# Redesigning a nanobody against the extended synaptotagmin-3 C2 domain

The target is the C2 domain of extended synaptotagmin-3 from Xenopus tropicalis.

Target sequence: MTGEVEVSVRYASLRRCLVVLINSCRNLIQCSSNGADPYVRIYLLPDRKWSGRKKTSVKRKTLNPQYNERFEFLVSQEEAKKRMLDVAVKNNRGFGSHERKELGKVLVDLSCDDLVKGFTKWF

Starting nanobody, numbered sequentially rather than by an antibody scheme: EVQLVESGGGLVQPGRSLTLSCAASGSVNGIYVDGWYRQAPGKQRELVAAILRDVTSYADSVKGRFTISRDNAKNSIYLQMNSLRPEDTALYYCARKVYRGGTRTYWGQGTQVTVSS

Backbone model:
């Protein structure tokens, strides 16, 4: 990834779900003379079905978007720790555009000892 | 680099079973997700089953009938297909998606499965 994305992850025991917050990106690569229109797409691997896909809103003409968008996955904590997040930063482009579509991709390991406490990290 | 070679396809009657095998050669450092995809004539390729470590995921249309497994010692991926139906007819592909800095997907050439009476 040529830029960075800040992701917060924790397990909400009372809600029995994995909570993922996509905070922001910074220093994304420019895709055209107009910059980029980034959004973030997430899968909870190994599930890659369209129905399990989450995505942020699109921020236009920025290389440093702010999102602060929350996503929930209905899984047990035990299951979550065996999985990983596929986090991709994409450029929202028009049909037939020659602009770069993918700005970066990271894999977030959830095999943390205390997922209830969680973590926040730039990737 | 990784190369993937599928085998085990064929013609079978509805209700029967087949086991697909995917032999992987080469090696990569990093985390990878293995999967089986299928493509019927005139349709888009769809994910059938995926495995990460020991966690599996299935398309709704095959859940309960198909089982993906992986043998790390043999560097092989399997798809056990039970209770086959005519709508399972497709070219089946093995794929390995590797996460190392970026991502790269390696595909096999495919093996044909035909279910007809």
């Amino acid at each position: 990834m040529t830029g960075e994305v800040e992701v917060s992850v924790r397990y909400a025991s009372l809600r029995r779900c994995l909570v993922v917050l996509i905070n922001s990106c910074r220093n994304l690569i420019q895709c055209s003379s107009n910059g980029a229109d980034p959004y973030v797409r997430i899968y909870l691997l190994p599930d890659r079905k369209w129905s399990g896909r989450k995505k942020t809103s699109v921020k236009r003409k920025t290389l440093n978007p702010q999102y602060n968008e929350r996503f929930e996955f209905l899984v047990s904590q035990e299951e979550a720790k065996k999985r990983m997040l596929d986090v991709a930063v994409k450029n929202n482009r028009g049909f037939g555009s020659h602009e770069r579509k993918e700005l970066g991709k990271v894999l977030v390991d959830l095999s943390c000892d205390d997922l209830v406490k969680g973590f926040t990290k730039w990737f | 680099e990784v190369q993937l070679v599928e085998s085990g396809g064929g013609l079978v009657q509805p209700g029967r079973s087949l086991t697909l095998s995917c032999a992987a050669s080469g090696s990569v450092n990093g985390i990878y997700v293995d999967g089986w995809y299928r493509q019927a004539p005139g349709k888009q390729r769809e994910l059938v089953a995926a495995i990460l470590r020991d966690v599996t995921s299935y398309a709704d249309s095959v859940k309960g009938r198909f089982t993906i497994s992986r043998d790390n010692a043999k560097n092989s991926i399997y798809l056990q297909m039970n209770s086959l139906r005519p709508e399972d007819t497709a070219l089946y592909y093995c794929a390995r998606k590797v996460y190392r800095g970026g991502t790269r997907t390696y595909w096999g050439q495919g093996t044909q499965v035909t279910v007809s009476s």

Every structure and outcome here comes from a computer model's prediction of the interface, with nothing measured in an assay.

## 1. What does K97L do in CDR3?

Prediction: K97L is a predicted gain. The binder's Lys97 lies against the target's Arg48, putting like charges close together. Leucine keeps the contact without the charge, which probably relieves a repulsion. The backbone of binder Tyr58 also gains a hydrogen bond to target Lys49. K97L enters the working design.

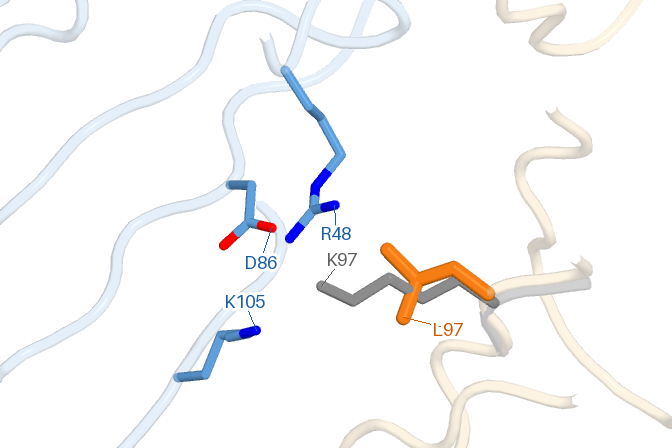
K97L near target Arg48, Asp86 and Lys105, with the old side chain in gray, the new one in orange and target residues in blue. The close-ups each come from a single predicted structure, whose polar contacts are dashed; some don't hold up in repeat predictions, and the text doesn't count them.

## 2. How does A50W fare in CDR2?

Prediction: A50W is computed to be strongly unfavorable. The binder's small Ala50 rests against target Pro46, and with tryptophan there, the nanobody cannot be placed reliably on the target. The double ring may need more room than the site offers. Alanine stays.

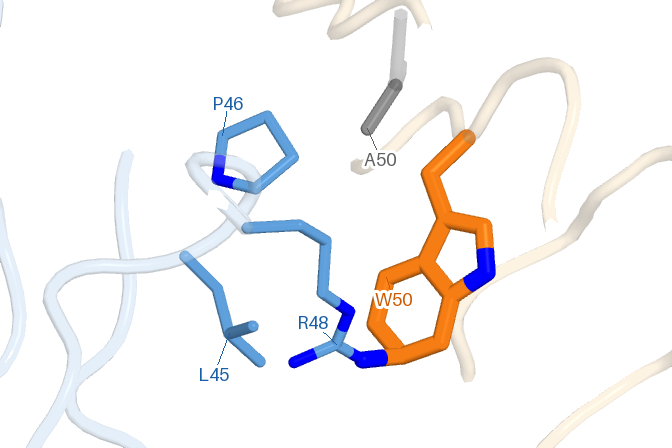
A50W beside target Leu45, Pro46 and Arg48.

## 3. What happens when A50H and Y58G come together?

Prediction: A50H with Y58G, both in CDR2, makes no appreciable difference. Binder His50 retains alanine's contact with target Pro46, hydrogen bonds to its backbone and reaches target Arg48. Binder Gly58 keeps the hydrogen bond to target Lys49, which needs no side chain at position 58.

Elsewhere, binder Arg53 and Ser57 gain polar contacts, while binder Val33 loses touch with target Leu45 and Pro46. These shifts may cancel out. Neither change is kept.

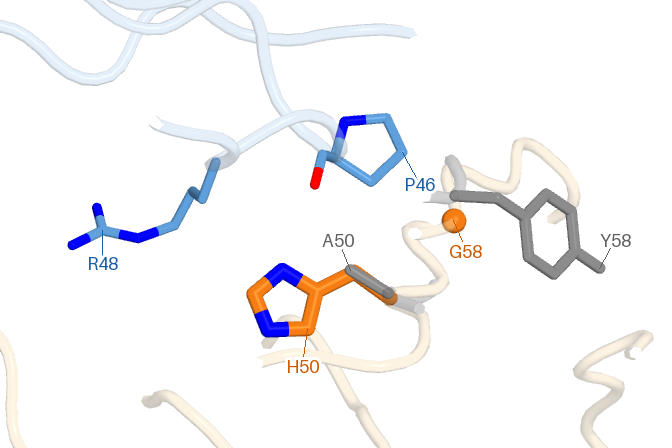
A50H and Y58G with target Pro46 and Arg48.

## 4. What is the effect of L52Y in CDR2?

Prediction: L52Y brings a predicted loss. Binder Leu52 nestles among target Leu45, Pro46, Arg83 and Met84. Tyrosine gives up Leu45 and touches target Lys82 instead, suggesting that its longer, flat side chain fits this largely nonpolar patch less well. Leucine remains.

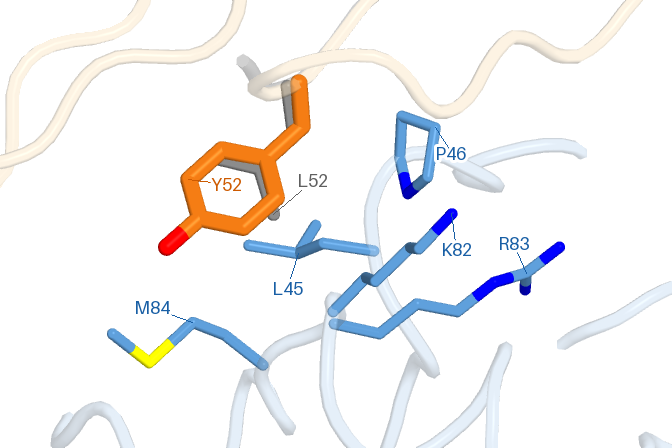
L52Y among target Leu45, Pro46, Lys82, Arg83 and Met84.

## 5. How do I31M and L52W work as a pair?

Prediction: I31M with L52W gives a large predicted loss. In the working design, Ile31 in CDR1 touches target Met84 and Leu107, while Leu52 in CDR2 covers the adjoining patch. The variant yields no trustworthy arrangement, so its contacts are unknown. Excess bulk at position 52 would agree with the tyrosine result, but methionine could also contribute. Both changes are dropped.

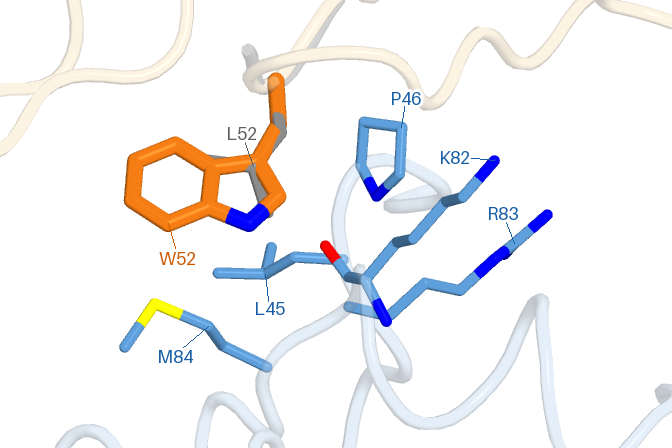
L52W with target Leu45, Pro46, Lys82, Arg83 and Met84, the variant overlaid on the earlier design's pose.

## 6. What follows from V55K in CDR2?

Prediction: V55K is computed to be highly unfavorable. Binder Val55 sits against target Pro46, Lys82 and Arg83, whereas the lysine variant has no dependable placement. Bringing another positive charge to that lysine and arginine is a plausible cause. The working design keeps valine.

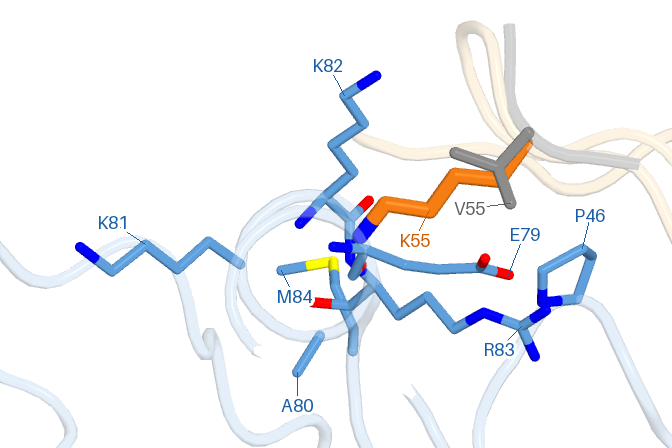
V55K with target Pro46 and Glu79 through Met84, the variant overlaid on the earlier design's pose.

## 7. How does the interface respond to L52D?

Prediction: L52D is a predicted loss. The nanobody adopts a different pose, in which its Asp52 still touches target Leu45 but lacks leucine's contacts with Pro46, Arg83 and Met84. The aspartate forms a salt bridge with target Arg48, yet also approaches the target's negative Asp86. The new bridge apparently cannot repay the lost packing and the likely repulsion, and the change is set aside.

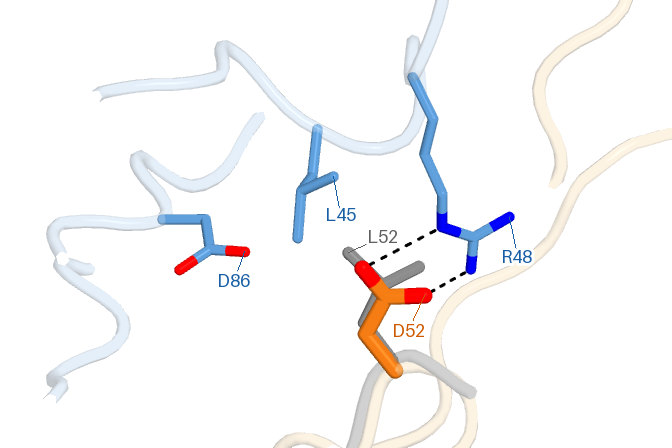
L52D with target Leu45, Arg48 and Asp86, the old binder overlaid on the new pose.

## 8. What does V33E do in CDR1?

Prediction: V33E is computed to be favorable. Binder Val33 makes nonpolar contact with target Leu45 and Pro46. Glutamate keeps Pro46 and forms a salt bridge with target Arg48, the likely source of the benefit.

Nearby, binder Arg53 gains a hydrogen bond to the backbone of target Lys82, and binder Ile31 trades target Leu107 for Asp109. V33E joins K97L in the working design.

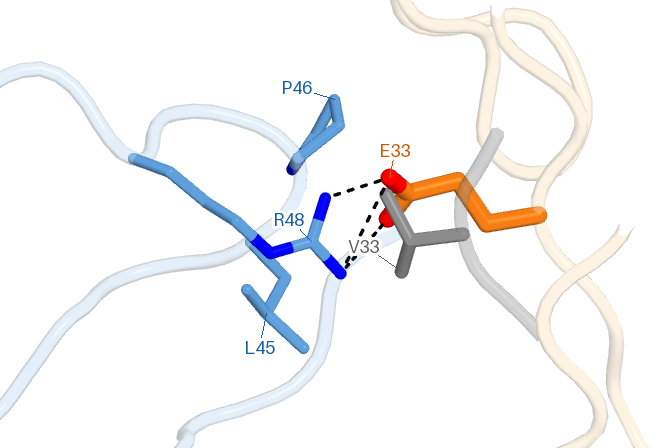
V33E beside target Leu45, Pro46 and Arg48.

## 9. What comes of D54Q in CDR2?

Prediction: D54Q produces a large predicted loss. Binder Asp54 lies against target Lys82 and forms a salt bridge with it, while neutral glutamine makes no lasting target contact. Binder Arg53, Val55 and Ser57 also lose contacts, so the charge pair may help position the whole loop. Aspartate is retained.

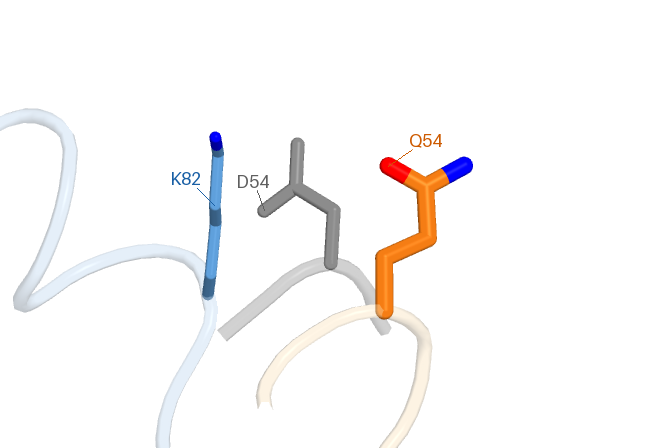
D54Q beside target Lys82.

## 10. How does E33Y fare alongside S57N?

Prediction: Together, E33Y and S57N are computed to be strongly unfavorable. Binder Tyr33 touches target Leu45, Pro46 and Arg48 and hydrogen bonds to the Pro46 backbone, but cannot make glutamate's salt bridge. In CDR2, Asn57 keeps target Pro46 and adds Asp47, yet lacks serine's hydrogen bond to target Lys49. Either missing interaction could matter, and neither change is carried forward.

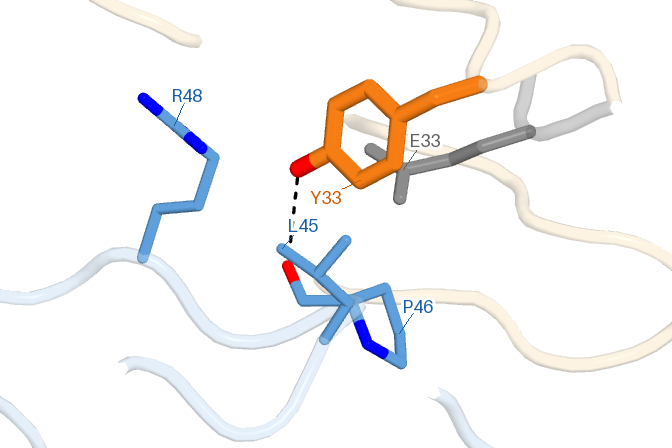
E33Y with target Leu45, Pro46 and Arg48.

## 11. What about E33W with L97Q?

Prediction: A large predicted loss follows from E33W with L97Q. Binder Trp33 lies against target Leu45 and Leu107, abandoning glutamate's contacts with Pro46 and Arg48. Binder Gln97 hydrogen bonds to that arginine, which leucine only grazes in the working design. A neutral hydrogen bond may be a poor substitute for the salt bridge, although the two changes cannot be judged separately. Both are discarded.

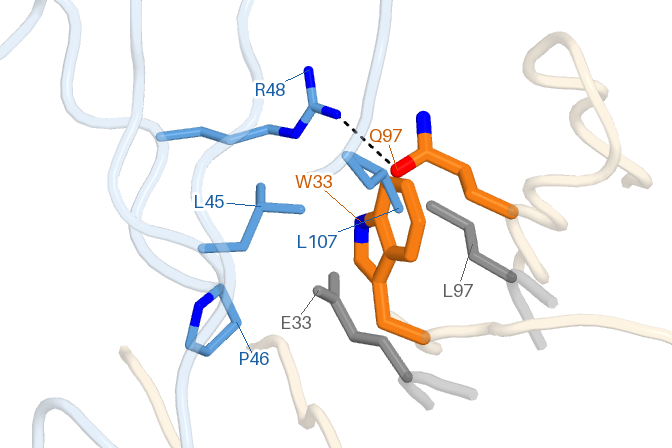
E33W and L97Q with target Leu45, Pro46, Arg48 and Leu107.

## 12. What is the effect of R53W in CDR2?

Prediction: R53W is computed to be very unfavorable. Binder Arg53 forms a salt bridge with target Asp109 and hydrogen bonds to the target's Ser111 and Lys82 backbone. With tryptophan, the modelled complex is too uncertain to read. A rigid, neutral ring probably cannot reproduce arginine's spread of polar contacts, so the working design stands.

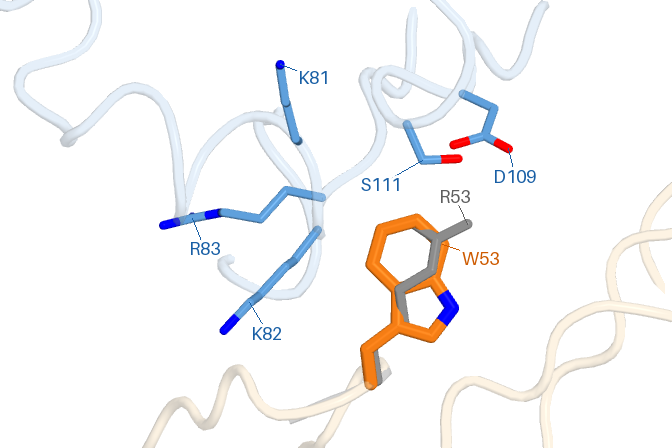
R53W with target Lys81, Lys82, Arg83, Asp109 and Ser111, the variant overlaid on the earlier design's pose.

## 13. What does R53D do at the same position?

Prediction: R53D gives a large predicted loss. No reliable complex emerges. Aspartate is short, cannot donate arginine's hydrogen bonds and carries the same charge as target Asp109. Taken with the tryptophan result, this suggests that the site favors a long, flexible hydrogen bond donor. Arginine stays.

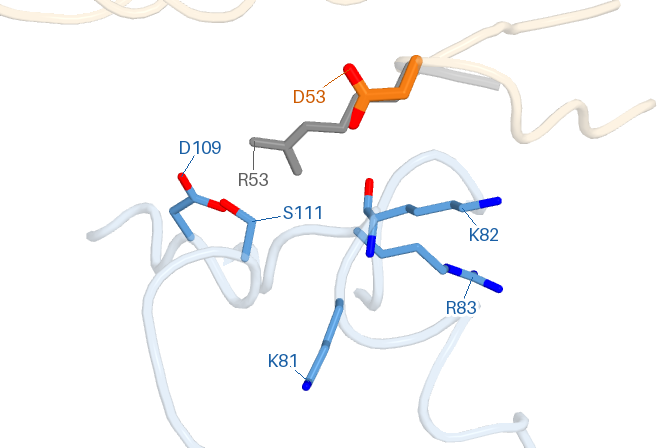
R53D with target Lys81, Lys82, Arg83, Asp109 and Ser111, the variant superimposed on the earlier design's pose.

## 14. How does T103N fare in CDR3?

Prediction: T103N is computed to be unfavorable. Binder Thr103 only brushes target Lys105 and Leu107, while asparagine settles against Leu107. A polar amide may be a poor partner for leucine, but the contacts do not clearly explain the result. The change is not kept.

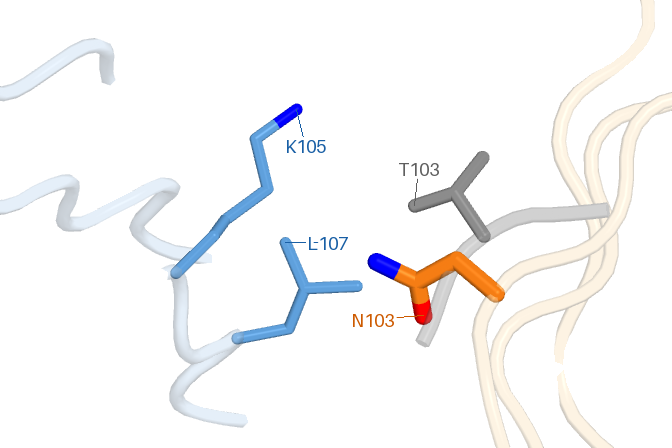
T103N beside target Lys105 and Leu107.

## 15. What happens with Y99P and T103V together?

Prediction: Y99P with T103V, both in CDR3, delivers a predicted gain. Binder Pro99 keeps tyrosine's contacts with target Met84 and Leu107, giving up Leu45 and a hydrogen bond to Arg48. Binder Val103 lies along the target strand at Lys105, Val106 and Leu107, and binder Gly102 gains a backbone-to-backbone hydrogen bond with that leucine. Elsewhere, binder Arg53 exchanges its salt bridge with target Asp109 for a hydrogen bond to the backbone of target Lys81.

Proline restricts a loop's shape and valine suits extended backbones, so the pair may help CDR3 line up with the strand. Neither can take the credit alone, and both enter the working design.

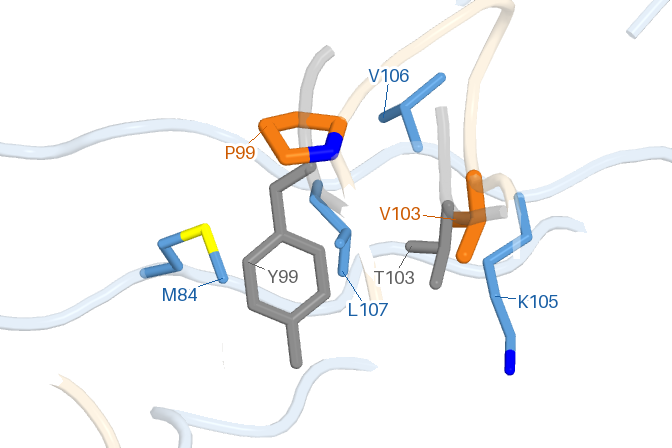
Y99P and T103V with target Met84, Lys105, Val106 and Leu107, the old binder overlaid on the new pose.

## 16. What follows from E33I in CDR1?

Prediction: E33I is a predicted loss. Binder Ile33 touches target Leu45 and Met84, but glutamate's Pro46 contact and Arg48 salt bridge disappear. New interactions elsewhere, including a hydrogen bond from binder Tyr37 to target Arg48, apparently do not compensate. This single change supports the idea that negative charge matters at position 33. Glutamate remains.

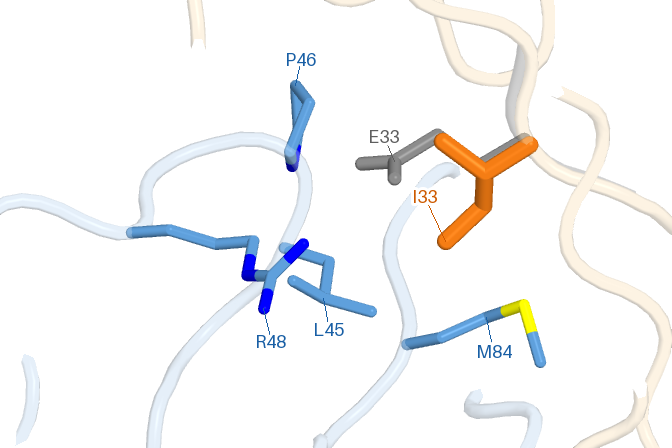
E33I with target Leu45, Pro46, Arg48 and Met84.

## 17. How do E33V and V55F behave in combination?

Prediction: E33V with V55F is computed to be unfavorable. Binder Val33 touches target Met84 and offers no salt bridge to Arg48. Binder Phe55 keeps valine's contacts and adds target Glu79, while neighboring binder Asp54 loses its salt bridge with target Lys82. The missing charge pairs are a plausible cause, though phenylalanine's own effect is unresolved. Neither change is adopted.

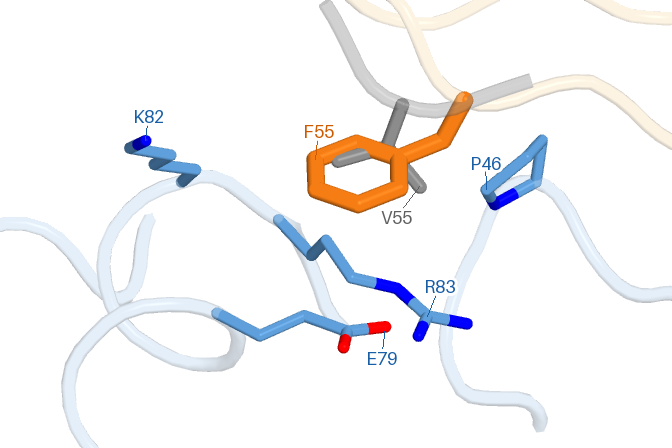
V55F with target Pro46, Glu79, Lys82 and Arg83.

## 18. What does L52V do in CDR2?

Prediction: L52V is computed to be roughly neutral. Binder Val52 holds on to target Leu45 and Pro46 but no longer reaches Arg83 or Met84. Compared with tyrosine and aspartate, this suggests that a compact, nonpolar side chain matters more here than leucine's full reach. The working design keeps leucine.

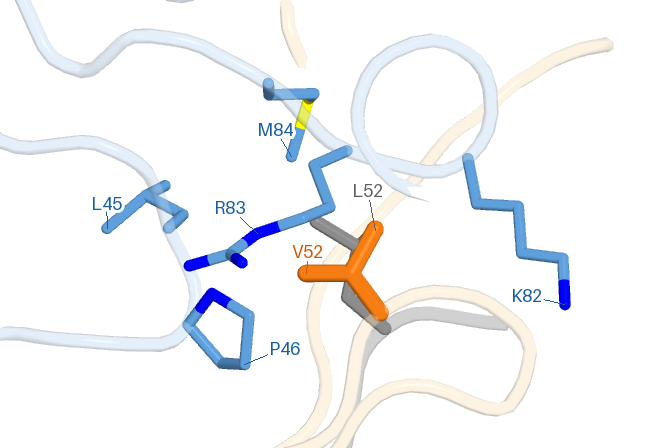
L52V among target Leu45, Pro46, Lys82, Arg83 and Met84.

## What does this target want from a binder?

The best design is variant 15, which carries V33E, K97L, Y99P and T103V. It is a large predicted gain over the start, and its interface is modelled with confidence.

Final sequence: EVQLVESGGGLVQPGRSLTLSCAASGSVNGIYEDGWYRQAPGKQRELVAAILRDVTSYADSVKGRFTISRDNAKNSIYLQMNSLRPEDTALYYCARLVPRGGVRTYWGQGTQVTVSS

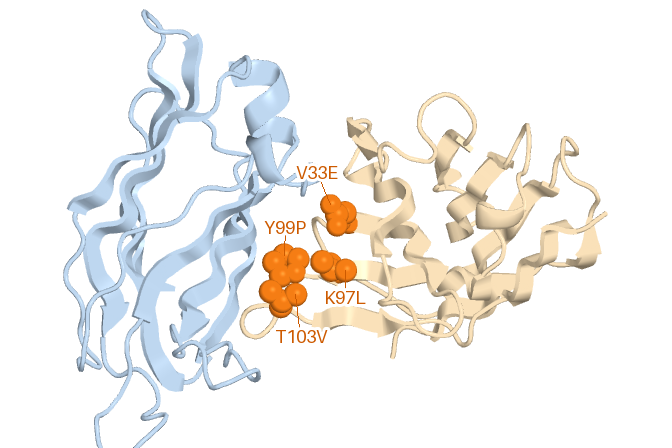
The whole final complex, with the target in pale blue, the binder in pale orange and side chains that differ from the start as orange spheres.

The predictions favor acidic partners for the target's positive residues: binder Glu33 for Arg48, and binder Asp54 for Lys82. They also favor arginine at binder position 53, where it donates hydrogen bonds to the target backbone at Lys81 and Lys82.

On the target surface around Leu45, Pro46 and Met84, modest nonpolar side chains do well, with leucine or valine at binder position 52 and valine at 55. In CDR3, the predictions favor uncharged Leu97, along with Pro99 and Val103 as a pair beside the target's Leu107 strand.

They argue against lysine at binder positions 55 and 97, tryptophan at 50, tyrosine or aspartate at 52, and asparagine at 103. Every tested variant that gives up Glu33, Arg53 or Asp54 is also a predicted loss, even when new contacts appear elsewhere.